# Antibody substitutions against a glycosyltransferase 2-like protein

The target is a glycosyltransferase 2-like domain-containing protein from Hoylesella oralis.

Target sequence: MENELGTKVSVIIPVYNSEDTIGQCIESVATQTFGDIEIIVVDDGSNDRSSAVCDKMSEGDKRIIVVHQPNLGRSKARENGVKMARGEWITFVDSDDTLPPIYVRISKLIARIGR

Starting Fv, numbered sequentially along each chain: VH: DVQLQESGPSLVKPSQTLSLTCSVTGDSVTNNGWSWIRKFPGNRLEYMGFVSHNGRTYYNPSLKSRISITRDTSKNQYYLDLNSVTTEDTATYYCANYFLTYWGQGTLVTVSA VL: DIVLTQSPATLSVTPGNSVSLSCRASQSVYDYLHWYQQKSHESPRLLIKYATKRESGIPSRFSGSGSGTDFTLSINSVETEDFGMYFCQQRFSKVWTFGGGTKLEIK

A model of the two together, with the target as the first chain:
């Protein structure tokens, strides 16, 4: 049994042709003040440099896990990310967005997502 | 907090291998990727390469087969070996994490006969 | 390799004045451009990541702008502790590269 302060969070990021934004997106998640996270990046068959950027980010931090799939759409990419998730809590982040430093800490304390 | 410290000889003769150690505290070498960077006289910086959290390596093509980056997870250290050095390899050598946010103090290595 | 050209090579400024440092990339790096400061006898210090994002603990007088190929580091009201070397660095391509640096010195 884990309390909310010790709960592991899975952050799921579906990615399609986002080479210009995905690096900053992943870094904003990786630098959250709440550090007990896994970052599941689902590359939905990108044909720009998105795949390469994601793979290089994962080389630097073992919490970043990149999965490549054929282009099956955002909903399928999210579903596949959820299937891999091991966190007690799940949240989604769009590939063109960034998170403020304390977002995961606040979100974990307030809400539990669909588990 | 992550801290890095370079160690090794300050003088190396031409044609020998330059070997440096980076000691990491505050994190395990298996949790992150780790880099080597050097600064030449005249303030030019060169990214030399990295070893990833799972032991994979990347080397700057400018260094070709002369460079090797390895690690010893039991000592929480990673290493730079640069073969066949010349005076052009004289530089200050830095270890750093993969994203270059934490740097060691740097160590000057002079290559001279 | 992506070449980063920094200008000017040396910039002399009276403390209290504002300055801008230029970094130009030989091809687009989108926002994968970072700025470092290095003072004498110190290691490089990350100032700005992803062209515009100030690193935690960096004074607000530092700001970055630009995207693609043209980037600027601005220092409003330069303080005496700001003198030293400034480098840009790109992390978009397979080979990560640094600019040649700008030396900021007292006028």
């Amino acid at each position: 049994m884990e309390n909310e302060l010790g709960t592991k969070v899975s952050v799921i990021i579906p990615v399609y042709n986002s080479e210009d934004t995905i690096g900053q997106c992943i870094e904003s998640v990786a630098t959250q003040t709440f550090g007990d996270i896994e970052i599941i990046v689902v590359d939905d068959g990108s044909n720009d440099r998105s795949s390469a950027v994601c793979d290089k980010m994962s080389e630097g931090d073992k919490r970043i896990i990149v999965v490549h799939q054929p282009n099956l759409g955002r909903s399928k990419a999210r579903e596949n990310g959820v299937k891999m998730a091991r966190g007690e809590w799940i949240t989604f982040v769009d590939s063109d967005d960034t998170l403020p430093p304390i977002y995961v800490r606040i979100s974990k304390l307030i809400a539990r997502i669909g588990r | 907090d992550v801290q890095l410290q370079e160690s090794g000889p300050s003088l190396v003769k031409p044609s020998q291998t330059l070997s440096l150690t980076c000691s990491v505290t505050g994190d395990s070498v298996t949790n992150n990727g780790w880099s080597w960077i050097r600064k030449f006289p005249g303030n030019r910086l060169e990214y030399m390469g990295f070893v990833s959290h799972n032991g994979r390596t990347y080397y700057n093509p400018s260094l070709k087969s002369r460079i090797s980056i390895t690690r010893d997870t039991s000592k929480n250290q990673y290493y730079l070996d640069l073969n066949s050095v010349t005076t052009e390899d004289t530089a200050t050598y830095y270890c750093a994490n993969y994203f270059l946010t934490y740097w060691g103090q740097g160590t000057l290595v002079t290559v001279s006969a | 390799d992506i070449v980063l050209t920094q200008s000017p090579a040396t910039l002399s400024v009276t403390p209290g004045n504002s300055v801008s440092l230029s970094c130009r990339a030989s091809q687009s790096v989108y926002d994968y451009l970072h700025w470092y400061q290095q003072k004498s006898h110190e290691s490089p210090r990350l100032l700005i990541k992803y062209a515009t994002k100030r690193e935690s603990g960096i004074p607000s007088r530092f700001s970055g702008s630009g995207s693609g190929t043209d980037f600027t580091l601005s220092i409003n009201s330069v303080e005496t502790e700001d003198f030293g070397m400034y480098f840009c660095q790109q992390r978009f391509s397979k080979v990560w590269t640094f600019g040649g640096g700008t030396k900021l010195e007292i006028k």

All structures and binding effects here are computational predictions, not experimental measurements.

## 1. Light K49R

Light K49R outperforms the starting design in silico and becomes the current lead. Either residue at this framework position packs against target E27 and forms a salt bridge with it, though arginine's broad guanidinium may suit the carboxylate better. Elsewhere, heavy Y98 trades target E59 for M57, heavy F99 trades target G60 for E27, and light K53 loses its hydrogen bond to target Q24.

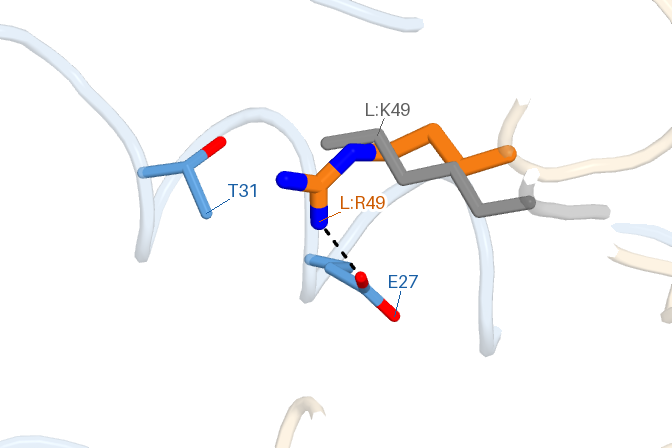
Light K49R beside target E27 and T31, with the old side chain gray, the new one orange and target residues blue. Only one of the repeated predictions is pictured each time, with dashes for its possible hydrogen bonds; the discussion ignores those that don't recur across predictions.

## 2. Light Y32R and R49L

With light Y32R and R49L, the predicted effect is strongly negative, and the antibody cannot be placed reliably. In CDR-L1, Y32 hydrogen-bonds to the backbone of target E19 and G23 and lies against E19, D20, G23 and V53. Arginine lacks its aromatic face, while leucine cannot keep the salt bridge to target E27. Either loss could be responsible.

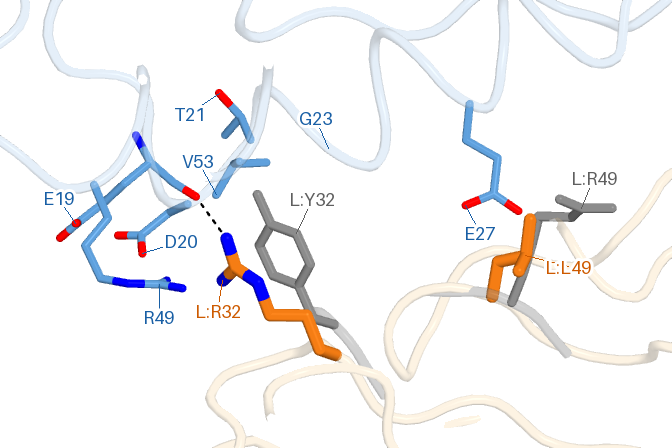
Light Y32R and R49L with target residues including E19, G23, E27 and V53.

## 3. Light F92Q

The modelled interaction gets weaker with light F92Q. Glutamine keeps this CDR-L3 position's backbone hydrogen bond to target R49 but loses the ring's packing against target E19 and R49, which probably explains the decline. Light K94 also loses its backbone bond to target K56, and new contacts between heavy Y58 and target E59 do not compensate.

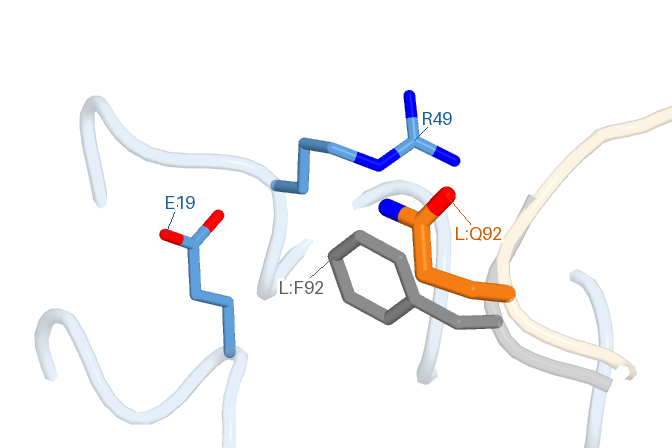
Light F92Q next to target E19 and R49.

## 4. Heavy N32H

Heavy N32H leaves the prediction essentially unchanged and is not kept. Both asparagine and histidine at this CDR-H1 position only graze target E59, G60 and D61, so there seems little to gain or lose.

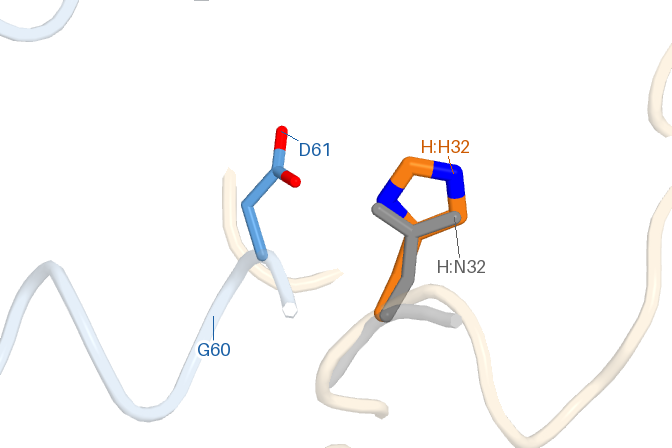
Heavy N32H near target G60 and D61.

## 5. Heavy F99R

Heavy F99R badly underperforms in silico, yielding no dependable binding mode. In the current lead, this CDR-H3 phenylalanine rests against target E27, A30 and M57. Despite the nearby glutamate, a charged group is probably a poor match for the nonpolar alanine and methionine.

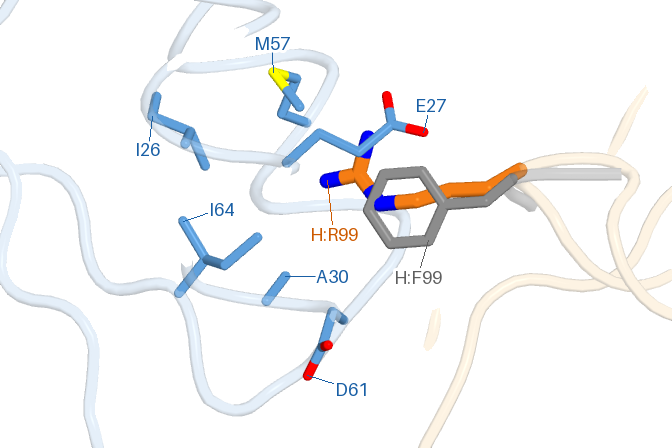
Heavy F99R laid onto the earlier design's pose, with target residues including E27, A30 and M57.

## 6. Heavy Y98K

For heavy Y98K, the modelled interaction gets much weaker and the complex becomes uncertain. This CDR-H3 tyrosine covers target K56, M57 and G60 and hydrogen-bonds to the K56 backbone. Lysine likely fails to replace the ring's packing, and it may bring a positive charge close to target K56.

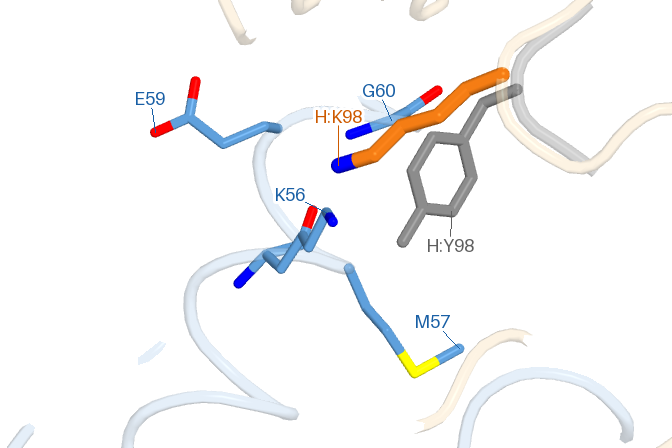
Heavy Y98K laid onto the earlier design's pose, beside target K56, M57, E59 and G60.

## 7. Light D31E

The predicted effect of light D31E is negative. Both acids at this CDR-L1 position hydrogen-bond to target Q24, so the contacts do not explain the difference. The longer, more flexible side chain may simply cost more to hold in place.

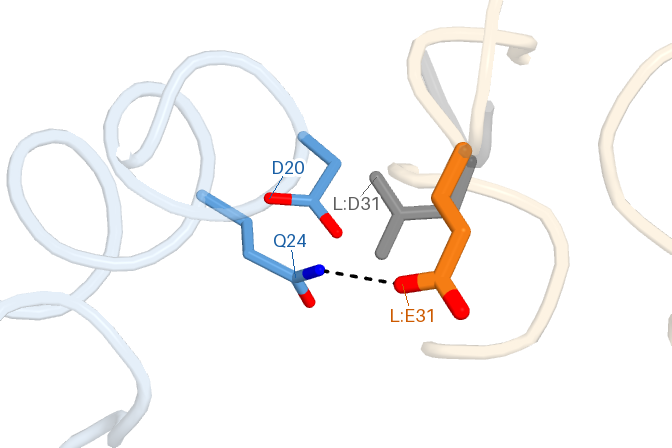
Light D31E near target D20 and Q24.

## 8. Light Y32Q and F92L

Together, light Y32Q and F92L fall far short of the current lead in silico, with no trustworthy placement. They remove two rings that both lie against target E19, one also reaching G23 and V53, the other R49. Their effects cannot be separated, but smaller side chains probably leave this surface poorly covered.

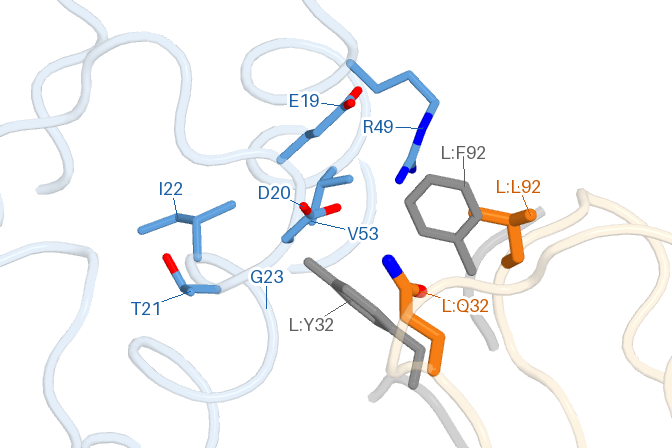
Light Y32Q and F92L with target residues including E19, G23, R49 and V53.

## 9. Heavy N31Q

Heavy N31Q makes little predicted difference, so the current lead stands. In CDR-H1, glutamine preserves the backbone-to-backbone hydrogen bond with target K62 but gives up asparagine's additional hydrogen bond and packing there. Those side-chain contacts appear dispensable.

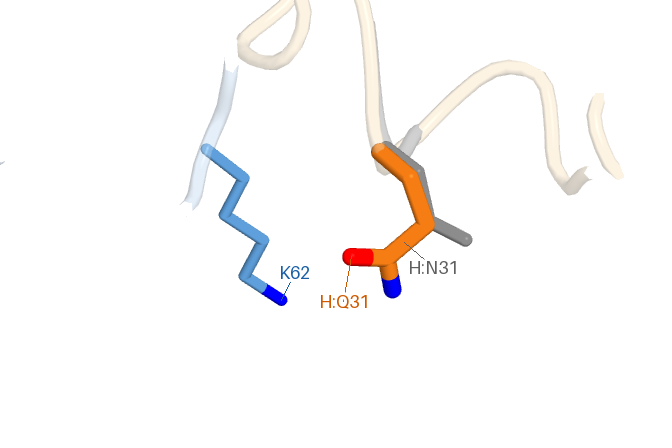
Heavy N31Q beside target K62.

## 10. Light D31Y and S93R

The modelled interaction gets far weaker with light D31Y and S93R, and no convincing complex emerges. D31 had hydrogen-bonded to target Q24, while S93 in CDR-L3 only brushed target K56. Tyrosine might crowd the first site, or arginine might repel the lysine at the second.

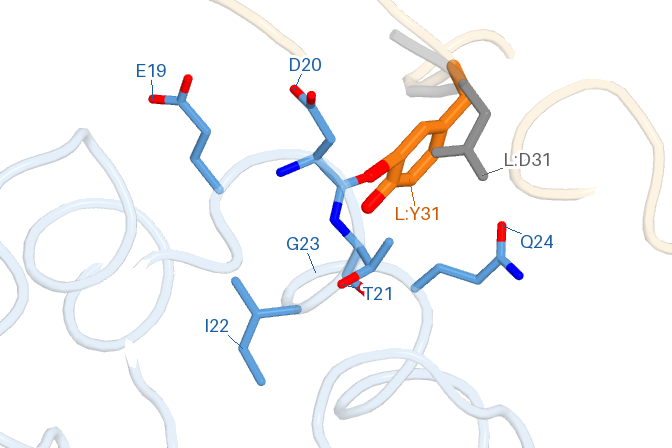
Light D31Y beside the target stretch from E19 to Q24.

## 11. Heavy N31D and F99R

Combining heavy N31D and F99R has a large negative predicted effect and leaves the binding mode unresolved. Aspartate could in principle pair with target K62, but arginine again removes the ring from target E27, A30 and M57. F99R did similar damage alone, so this variant says little about N31D.

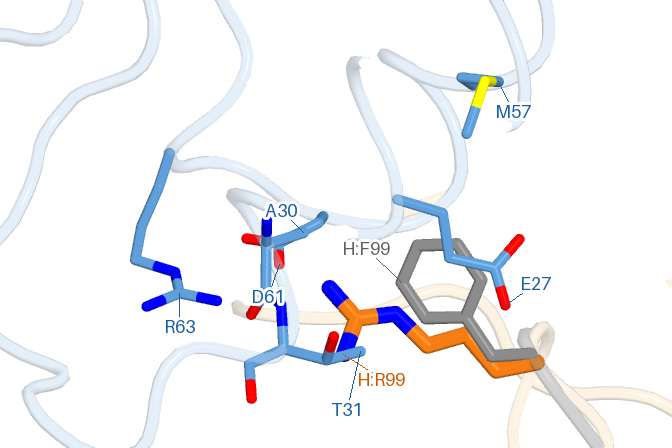
Heavy F99R laid onto the earlier design's pose, with target residues including E27, A30 and M57.

## 12. Light R91I

Light R91I underperforms severely in silico, with no well-defined position on the target. Like light R49, this CDR-L3 arginine forms a salt bridge with target E27. Isoleucine cannot, which suggests that the glutamate needs this partner too, although the loop's shape could also suffer.

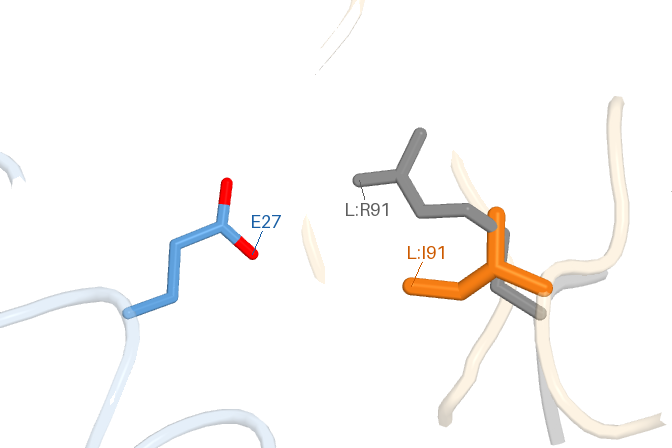
Light R91I near target E27.

## 13. Heavy Y98F and light E55M

The modelled interaction gets stronger with heavy Y98F and light E55M, and both carry forward. Phenylalanine loses the hydrogen bond to the target K56 backbone but still covers K56, M57 and G60. Set beside Y98K, this suggests that the ring matters more than the hydroxyl. Light position 55, in CDR-L2, makes no stable target contact before or after, while light R49 gains a hydrogen bond to target T31. Neither substitution can be credited alone.

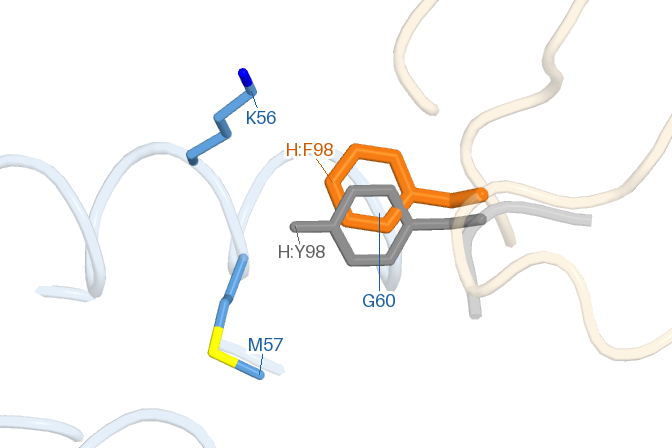
Heavy Y98F against target K56, M57 and G60.

## 14. Light D31S and K94E

Light D31S and K94E have a positive predicted effect, making this variant the current lead. Serine gives up the hydrogen bond to target Q24, and light K53 stops packing there. Position 94, in CDR-L3, keeps its backbone bond to target K56. No new salt bridge appears, but reversing the charge may ease repulsion from that lysine. The individual contributions remain unknown.

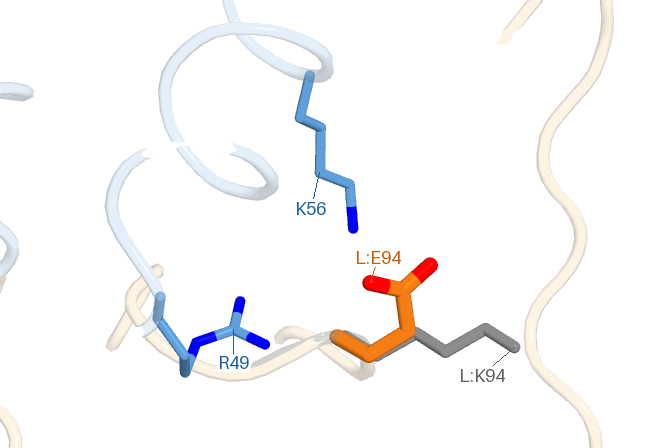
Light K94E near target R49 and K56.

## 15. Light K53I

In silico, light K53I performs about as well as the current lead and is not adopted. This CDR-L2 lysine hardly reaches target Q24, whereas isoleucine packs against it. Nonpolar contact with that polar side chain apparently adds little.

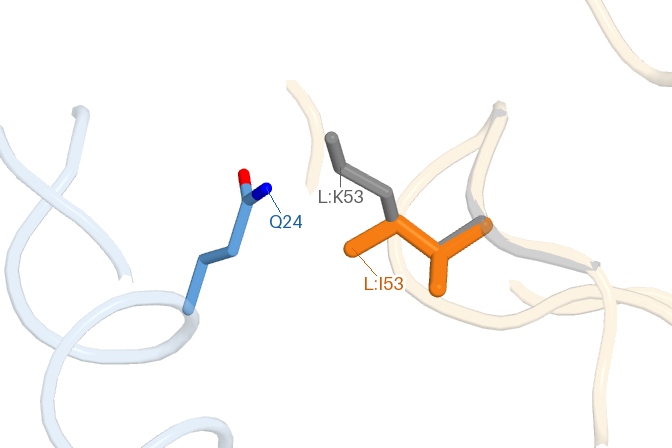
Light K53I beside target Q24.

## 16. Heavy N31D and N54R

With heavy N31D and N54R, the predicted effect is neutral, and neither is retained. D31 swaps a side-chain hydrogen bond to target K62 for a salt bridge, keeping the backbone bond and packing. Position 54 in CDR-H2, previously without a stable contact, now pairs with target E59. Desolvation may offset these salt bridges, and heavy R56 already pairs with that glutamate.

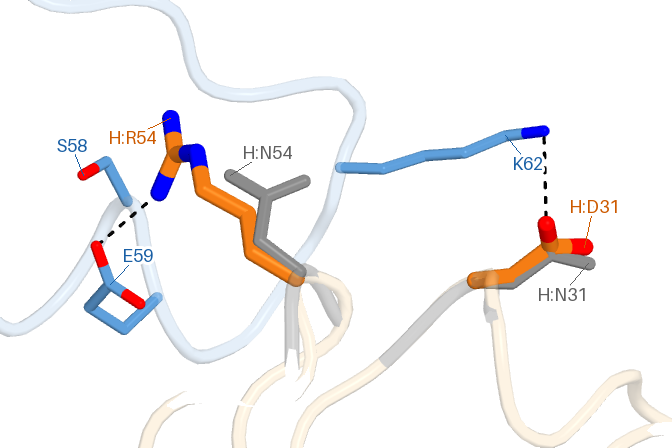
Heavy N31D and N54R with target S58, E59 and K62.

## What the predictions favor

The best design is variant 14, carrying heavy Y98F and light D31S, K49R, E55M and K94E. It far outperforms the starting design in silico, and its interface is predicted with confidence.

Final sequences: VH: DVQLQESGPSLVKPSQTLSLTCSVTGDSVTNNGWSWIRKFPGNRLEYMGFVSHNGRTYYNPSLKSRISITRDTSKNQYYLDLNSVTTEDTATYYCANFFLTYWGQGTLVTVSA VL: DIVLTQSPATLSVTPGNSVSLSCRASQSVYSYLHWYQQKSHESPRLLIRYATKRMSGIPSRFSGSGSGTDFTLSINSVETEDFGMYFCQQRFSEVWTFGGGTKLEIK

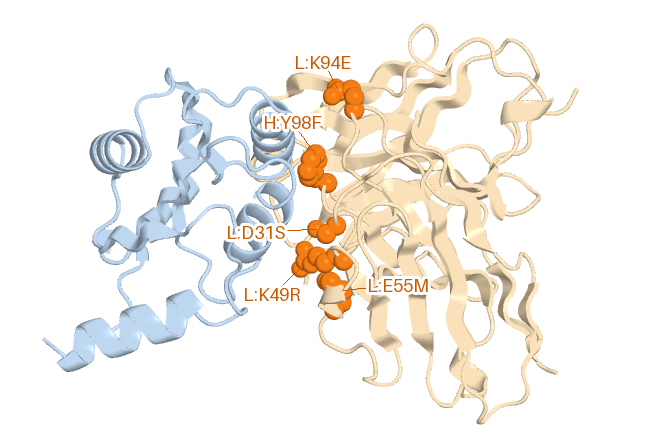
The final complex, with the target pale blue, the binder pale orange and side chains that differ from the start as orange spheres.

The predictions favor aromatic rings against the target's helices and the adjoining loop. Heavy F98 and F99 cover the area around target M57, light Y30, Y32 and F92 surround target E19, light Y50 lies on target G23, and light W96 meets target K56.

Charge is favored in specific places. Target E27 suits arginine at light 49 and 91. Target E59 is held by heavy S52, H53 and R56, with packing from heavy F50. Near target K56, an acid at light 94 and a small residue at light 31 near target Q24 are favored as a pair.

Avoid replacing heavy 98, heavy 99, light 32 or light 92 with nonaromatic residues, removing the positive partners of target E27, or enlarging light 31: every variant that did so underperforms in silico, though some carried a second substitution. Extra packing on target Q24 and extra salt bridges to target E59 and K62 bring no clear predicted gain.